The target is a ketosteroid isomerase-like protein from Actinomycetota: MSATAPSLTDEQIFKATRDCIAAWNSLDVEATLATYTDDVVYNDPKTRGRIVGKDDLRRYLTKFFKVWDMQFTVVEEHRLAGQDAQLCMWDCRITHRAGGETITVSGMDICGVRGNQLCRDEAFMDTLPLEPLIAAQR

The starting binder is a nanobody: QVQLVESGGGLVQPRGSLRLSCAASGFPTEISIMSWYRQAPGKEREMVSTILSDGSSANYSDSVKGRFTISRDNAKNTVYLHMNSLKPEDTAVYYCNAIDLYSNPWGQGTQVTVSS

Here is the predicted structure of the unmutated complex.
């Protein structure tokens, strides 16, 4: 039987993640960075690897927010047992900023929390639906 | 209707102090992030400080670190900026920003002028 109590409550973990999601929805780079620790490890299918720390993440988000208009909606939140982490499932309305249709994609993040910020943010999603939006820019 | 109302600006002597307030109302969900930005004449708007939903301080610009303190009262949906050791370089319009899942409005701004 696991007896290790986590250092954060479920509410603290969910609130830290929701702050981050709200910041992403604002498309404001500095607001988004404020929801991460200085040593954050971030990745999504577009990063092709991991980004460590706010300096590299700032560069990535600056480029990413210029390309994509995104609005995330939380669908499910599941605390990972024995960890200060969750699995957050979401839907995202997404449009390429150069123009085109808005589509909805689904995905999830594993979010690790330290204090009130995300120290780990690992996104999983199917990127195939984005290919027509990207191709239309040619 | 979503609103942000700043107050507390004014004219102050160098090394003086001011407290800015920004009251938020009409947000459809719990406010996640509240921030202060400023814009000096001829300059771009820059972040001053940001505070997360649990009331902790998340970030300060280097130019204000150690002199300014952000705080929030979640019961009143109000964010404060306590400005100490003010310098002429702090002269700007200070804007409140608040972010929930759906909204990212800005206040109208409050003028802070530090005499030289």
């Amino acid at each position: 039987m696991s007896a290790t109590a986590p250092s954060l409550t479920d509410e603290q973990i969910f609130k830290a993640t929701r702050d981050c999601i709200a910041a992403w929805n604002s498309l404001d780079v500095e607001a988004t960075l404020a929801t991460y620790t200085d040593d954050v490890v971030y990745n999504d299918p577009k990063t092709r690897g991991r980004i460590v720390g706010k300096d590299d993440l700032r560069r990535y988000l600056t480029k990413f927010f210029k390309v994509w208009d995104m609005q995330f909606t939380v669908v499910e939140e599941h605390r990972l047992a024995g960890q200060d982490a969750q699995l957050c499932m979401w839907d995202c309305r997404i449009t390429h900023r150069a123009g085109g249709e808005t589509i909805t994609v689904s995905g999830m993040d594993i979010c690790g929390v330290r204090g009130n910020q995300l120290c780990r943010d690992e996104a999983f999603m199917d990127t195939l639906p984005l290919e027509p939006l990207i191709a239309a820019q040619r | 209707q979503v609103q942000l109302v700043e107050s507390g600006g004014g004219l102050v002597q160098p090394r003086g102090s001011l407290r800015l307030s920004c009251a938020a109302s009409g947000f459809p969900t719990e406010i996640s992030i509240m921030s202060w930005y400023r814009q000096a004449p001829g300059k771009e708007r820059e972040m001053v400080s940001t505070i997360l939903s649990d009331g902790s301080s998340a970030n300060y610009s280097d130019s204000v670190k150690g002199r300014f303190t952000i705080s929030r009262d979640n019961a009143k949906n109000t964010v404060y900026l306590h400005m100490n050791s003010l310098k002429p370089e702090d002269t700007a319009v200070y804007y409140c920003n608040a972010i929930d899942l759906y909204s990212n409005p800005w206040g109208q701004g409050t003028q802070v002028t530090v005499s030289s």

The site is mostly helical, with alanines set among polar and charged residues. At the start, binder Ile33, Leu52, Ile99 and Leu101 cover target Ala22, Ala23, Ser26 and Thr35, while polar contacts reach target Lys15, Asp19, Asp28 and Asn116. Numbering runs sequentially along each chain, without an antibody scheme.

All structures here are modeled, and the effects on binding are estimates that no experiment has tested. Each mutant is built on the incumbent, the best design so far, and compared with it.

Q: Binder Asp54, in CDR2, rests against target Asn116 and hydrogen bonds to it. Does D54N strengthen the binder's hold?

A: No, predicted binding stays roughly where it was, and the starting design remains the incumbent. Asn54 keeps both interactions, which suggests the charge is dispensable. Elsewhere, binder Ile33 gains target Ala31, while binder Thr50 loses its packing with target Ala34 and binder Ser53 its hydrogen bonds to target Asp19.

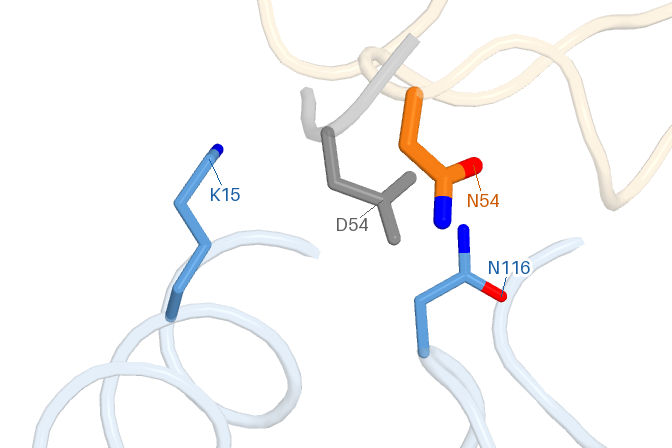
D54N beside target Lys15 and Asn116, with the old side chain gray, the new one orange and target residues blue. Here and below, any dashes link polar atoms that lie close in one sampled model; the text follows the consensus of the predictions, so the two can differ.

Q: Binder Asp100, in CDR3, only grazes target Ala22. Would you expect D100S to loosen the hold?

A: No, it is predicted to tighten it, and D100S is carried forward. Ser100 makes equally little contact. However, binder Ile33 gains target Ala31, and binder Ser53 trades its backbone hydrogen bond to target Asp19 for a bond to Lys15. Removing an unpaired charge near the interface may help the loops settle.

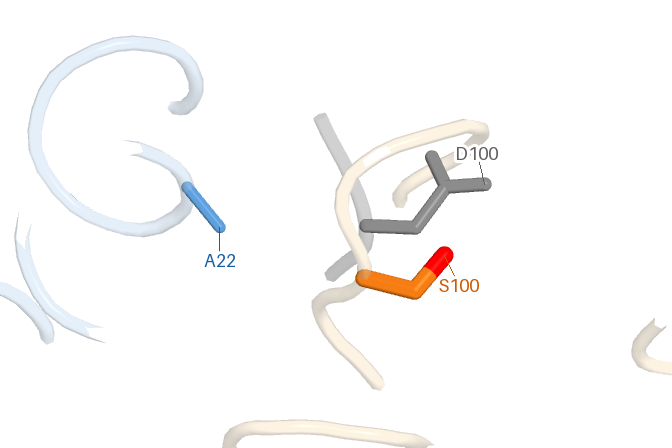
D100S beside target Ala22.

Q: Binder Asn59, in CDR2, lies against target Ala34 and hydrogen bonds to target Lys54. What happens to binding if we go with N59D?

A: Nothing much, by prediction, so the incumbent stays. Asp59 forms a salt bridge with Lys54 but gives up the Ala34 contact. The cost of drawing charges away from water may cancel what the pairing offers.

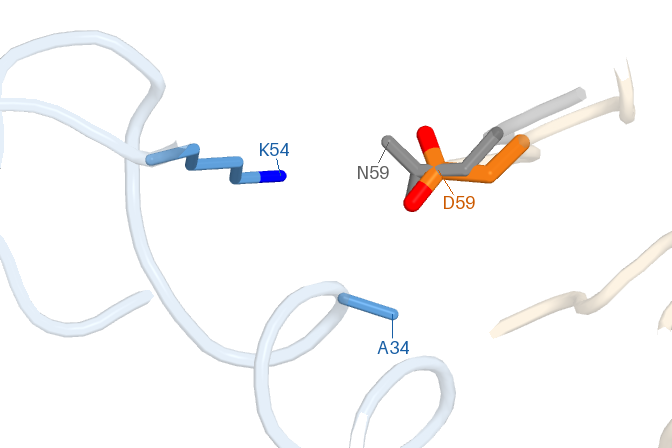
N59D with target Ala34 and Lys54.

Q: Binder Ser32, in CDR1, nestles against target Asp19 and hydrogen bonds to it, while binder Leu52, in CDR2, touches target Thr35. Do S32E and L52F together strengthen the hold?

A: No, predicted binding gets far weaker, and both are dropped. The mutant cannot be placed reliably on the target, so its contacts are unknown. Glutamate could repel Asp19 and phenylalanine could crowd its neighbors, but this pair alone cannot apportion the blame.

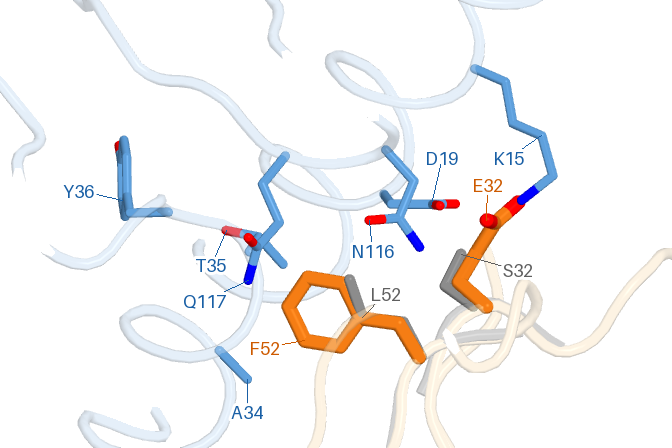
S32E and L52F laid onto the earlier design's pose, near target Lys15, Asp19, Ala34, Thr35 and Asn116.

Q: Binder Thr50, in CDR2, brushes target Ala34. Would you expect T50W to loosen the hold?

A: Yes, it loosens greatly in the prediction, and threonine stays. No dependable binding arrangement emerges. A light contact need not mean spare room, and the large indole ring probably does not fit between the binder and the target helix.

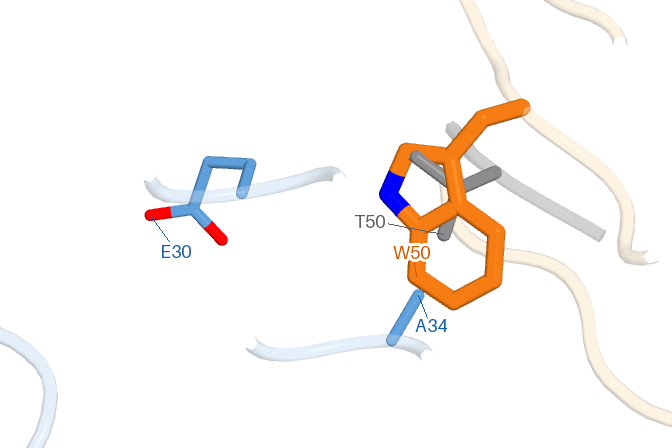
T50W near target Glu30 and Ala34.

Q: Binder Asp54 still touches target Asn116 and hydrogen bonds to it. What happens to binding if we go with D54F?

A: It is predicted to be roughly unchanged, so the mutation is not kept. Phe54 lies against target Lys15 and Asn116, with a backbone hydrogen bond to the latter. Since it tolerates both an amide and a ring, this position probably sits at an open edge.

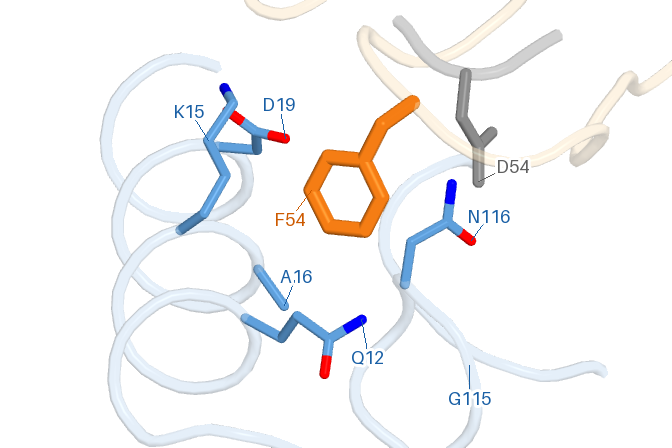
D54F among target residues including Lys15, Asp19 and Asn116.

Q: Binder Asn104, in CDR3, leans on target Ser26. Does N104S strengthen the hold?

A: Yes, it strengthens predicted binding, and N104S joins D100S in the incumbent. Ser104 itself hardly reaches Ser26, but binder Leu101 gains a backbone hydrogen bond to target Asn25. The shorter side chain may let CDR3 sit more snugly against the helix.

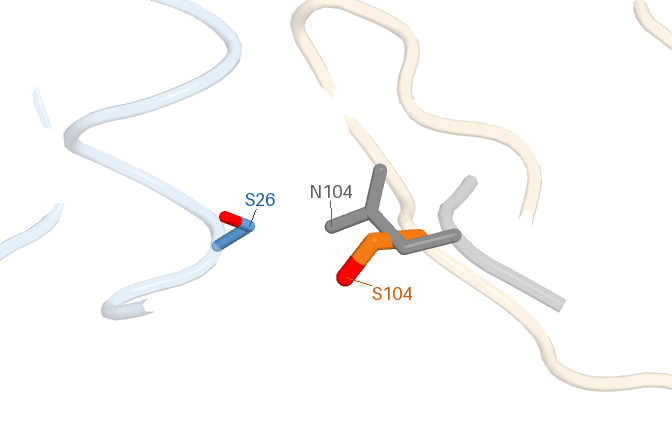
N104S beside target Ser26.

Q: In this incumbent, binder Asn59 makes only faint contact with target Ala34 and Lys54. Would you expect N59F to loosen the hold?

A: Yes, the predicted hold is much looser, and asparagine stays. Phe59 presses against Ala34, but binder Ile33 loses target Ala31. Unlike asparagine or aspartate, the ring offers Lys54 no hydrogen bond, and its bulk may push the neighboring surface out of place.

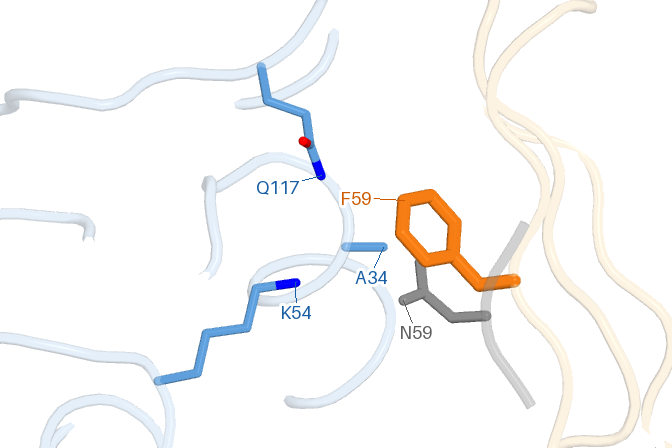
N59F with target Ala34, Lys54 and Gln117.

Q: Binder Leu52 now sits against target Ala34 and Thr35. What happens to binding if we go with L52F alone?

A: Predicted binding gets weaker, and leucine stays. Phe52 touches the same residues, and binder Ser104 closes on target Ser26. But binder Ile33 loses target Ala23 and Ala31, and binder Asp54 no longer rests against target Asn116. The ring seems to keep its own contacts at its neighbors' expense.

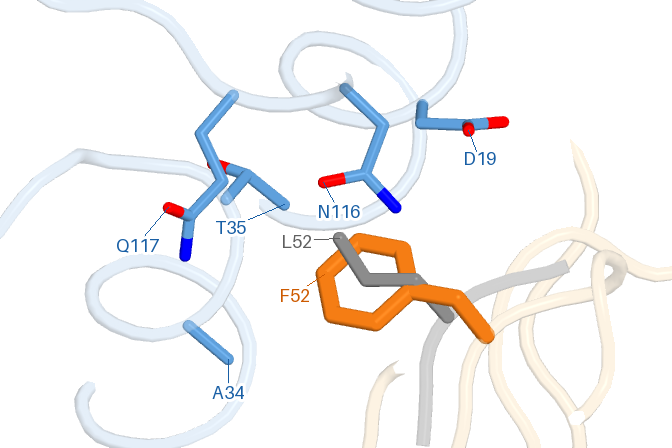
L52F with target Asp19, Ala34, Thr35, Asn116 and Gln117.

Q: Binder Leu101, in CDR3, covers target Ile21 and Ala22, and its backbone hydrogen bonds to target Asn25. Does L101A strengthen the hold?

A: No, computed binding stays about where it was, and the incumbent stands. Ala101 only skims Ala22, the Asn25 bond disappears, and binder Ile33 loses target Ala23. The contacts do not explain why this costs so little, and they caution against treating the Asn25 bond as essential.

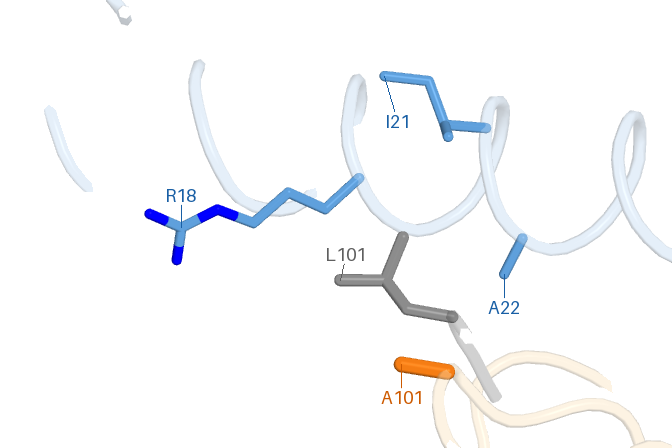
L101A with target Arg18, Ile21 and Ala22.

Q: Binder Ser56, in CDR2, is just within reach of target Asn116. Would you expect S56V to loosen the hold?

A: No, the modeled hold is essentially unchanged, and serine stays. Val56 makes no lasting contact with the target. The side chain probably faces solvent, where extra hydrophobic surface has nothing to bury itself against.

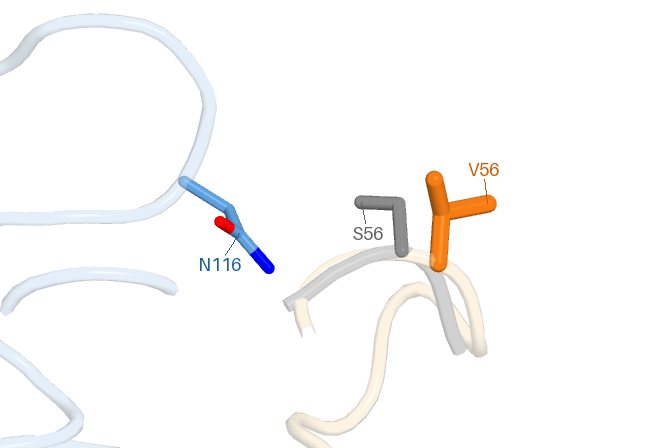
S56V near target Asn116.

Q: Binder Ser57, in CDR2, hydrogen bonds to target Asn116. What happens to binding if we go with S57Y?

A: It is predicted to weaken, so the mutation is dropped. Tyr57 reaches across to target Ala34 and hydrogen bonds to target Lys54, leaving Asn116 behind. The new contacts apparently do not make up for the lost bond or the added bulk.

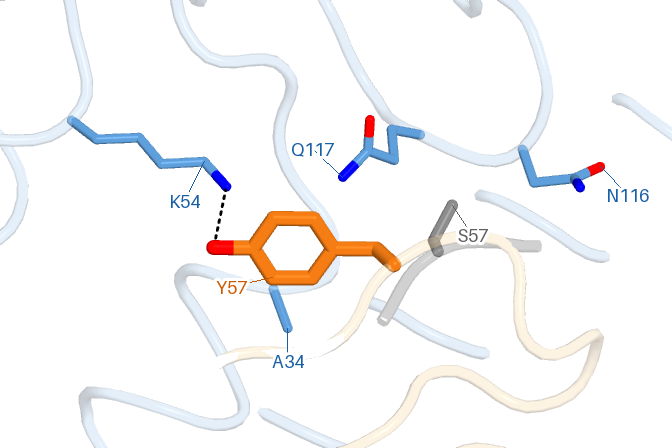
S57Y with target Ala34, Lys54, Asn116 and Gln117.

Q: Binder Ser32 touches and hydrogen bonds to target Asp19, and binder Asn59 grazes target Ala34 and Lys54. Do S32T and N59R together strengthen the hold?

A: No, predicted binding falls sharply, and neither is kept. Thr32 preserves the Asp19 contacts. Arg59 touches Ala34 and makes a salt bridge and a hydrogen bond with target Glu30, but it brings positive charge close to target Lys54 and Arg58. Binder Leu52 also loses target Thr35. Repulsion and bulk at position 59 are plausible causes, though S32T may contribute.

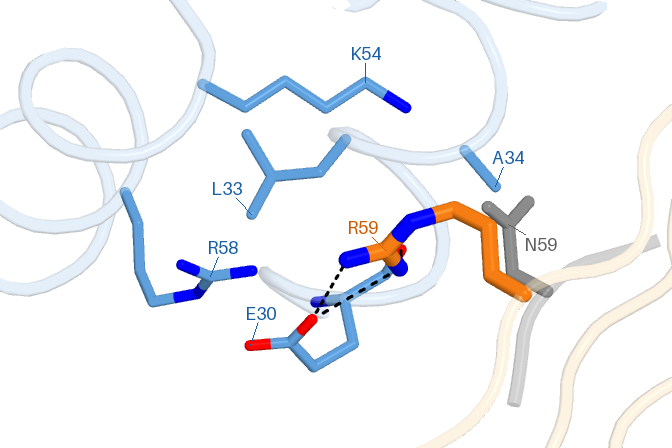
N59R with target Glu30, Leu33, Ala34, Lys54 and Arg58.

Q: Binder Ile33, in CDR1, fits against target Ala23, Ala31 and Thr35. Would you expect I33Y to loosen the hold?

A: Yes, it is predicted to loosen severely, and isoleucine stays. The model yields no trustworthy placement for this mutant. These small target residues form a shallow surface that suits a compact hydrophobic side chain, and tyrosine is probably too long for it.

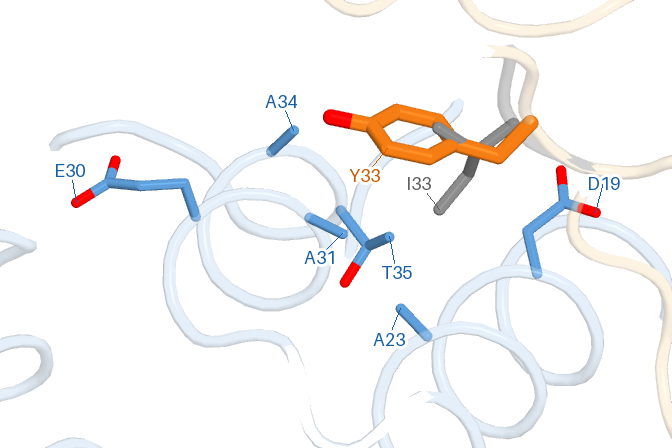
I33Y among target residues including Ala23, Ala31 and Thr35.

Q: Binder Asp54 and Ser57 both hydrogen bond to target Asn116, and Asp54 also rests against it. What happens to binding if we go with D54S and S57N?

A: Predicted binding improves, and both enter the incumbent. Ser54 touches target Lys15 and Asn116 without the old hydrogen bond. Asn57 keeps a bond to Asn116 and extends to target Gln117, while binder Leu52 loses its packing with target Thr35. Modest, neutral polar side chains seem to suit this amide-rich edge, but neither mutation can be credited alone.

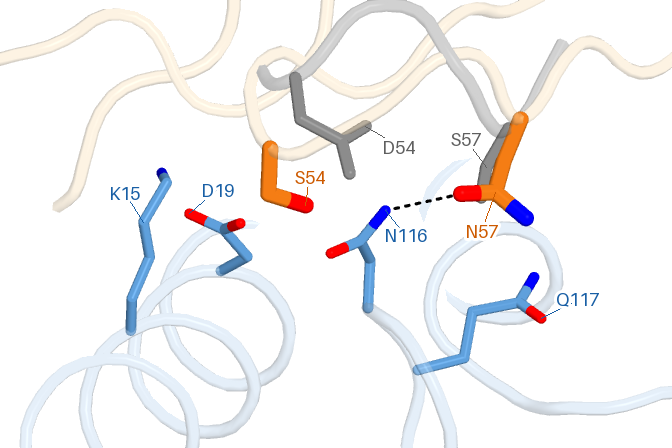
D54S and S57N with target Lys15, Asp19, Asn116 and Gln117.

Q: Binder Ser56 remains in glancing contact with target Asn116. Does S56G strengthen the hold?

A: No, expected binding stays roughly level, and the incumbent is retained. Gly56 has no persistent target contact, although binder Ser54 gains a hydrogen bond to Asn116. Together with the valine result, this suggests the side chain at position 56 matters little.

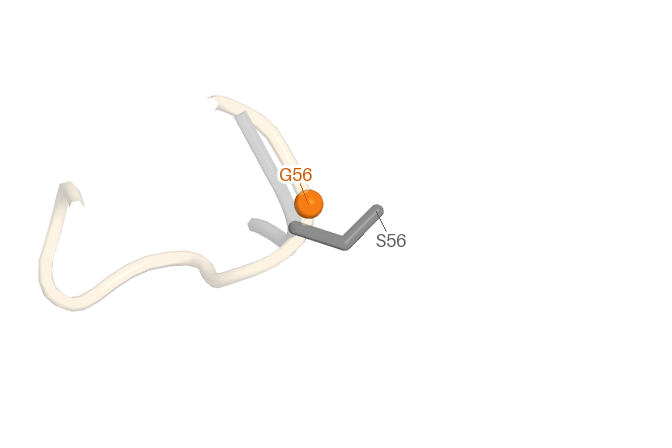
S56G, with no target residue close enough to be drawn.

Q: Binder Glu30, in CDR1, forms a salt bridge with target Lys15, and binder Leu52 now lightly touches target Ala34, Thr35, Asn116 and Gln117. Would you expect E30Q with L52F to loosen the hold?

A: Yes, it loosens in the prediction, and both are dropped. Gln30 loses the salt bridge and scarcely meets Lys15. Phe52 presses more closely on leucine's neighbors, but binder Ile33 loses target Ala23 and binder Ser54 loses target Lys15. Because L52F was unfavorable alone in an earlier incumbent, the cost of E30Q remains uncertain.

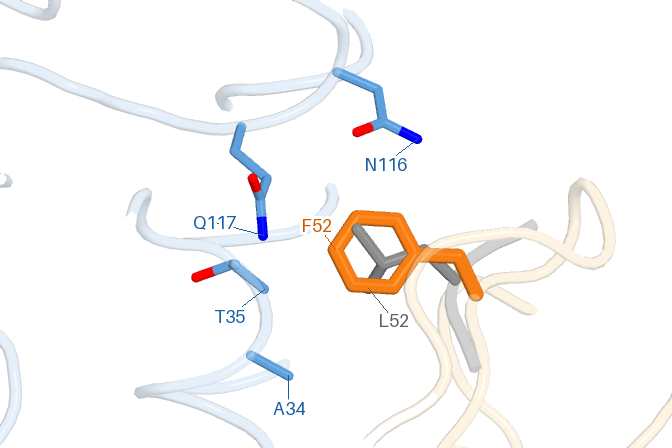
L52F with target Ala34, Thr35, Asn116 and Gln117.

The best design overall carries D54S, S57N, D100S and N104S. It is predicted to bind far better than the start, with a confidently modeled interface.

Its sequence is: QVQLVESGGGLVQPRGSLRLSCAASGFPTEISIMSWYRQAPGKEREMVSTILSSGSNANYSDSVKGRFTISRDNAKNTVYLHMNSLKPEDTAVYYCNAISLYSSPWGQGTQVTVSS

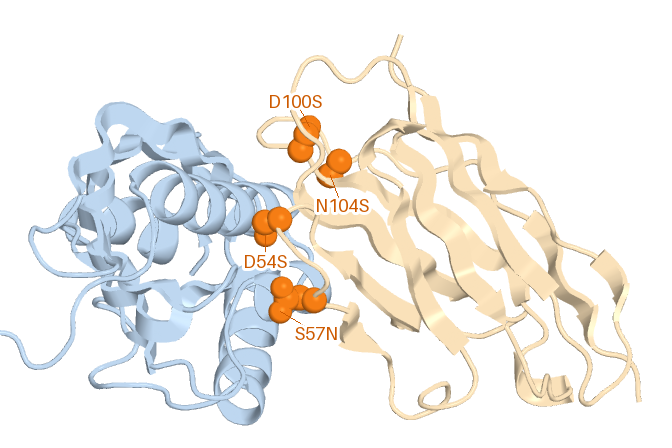
The final complex, with the target pale blue, the binder pale orange and the side chains that differ from the start as orange spheres.

For this target, the predictions favor compact hydrophobic side chains against the alanine-rich helices. Binder Ile33 covers target Ala23, Ala31 and Thr35, and binder Ile99 covers target Ala22 and Ser26. Binder Leu101 adds contact with target Ile21 and Ala22, though alanine is tolerated in its place. Framework Met47 of the binder rests against target Glu30.

Around that center, the favored design offers polar partners. Binder Glu30 and Ser53 engage target Lys15, binder Ser32 bonds to target Asp19, and binder Tyr37 bonds to target Asp28, although none of these is tested alone. The predictions also favor serine at binder positions 100 and 104, and the combination of binder Ser54 and Asn57 beside target Asn116 and Gln117. Binder positions 54 and 56 accept varied side chains.

They disfavor aromatic rings at binder positions 33, 50, 52, 57 and 59, and, less certainly, a negative charge at 32 or a positive one at 59. Small side chains that let the existing surfaces meet generally fare better in these models than large ones that add contacts of their own.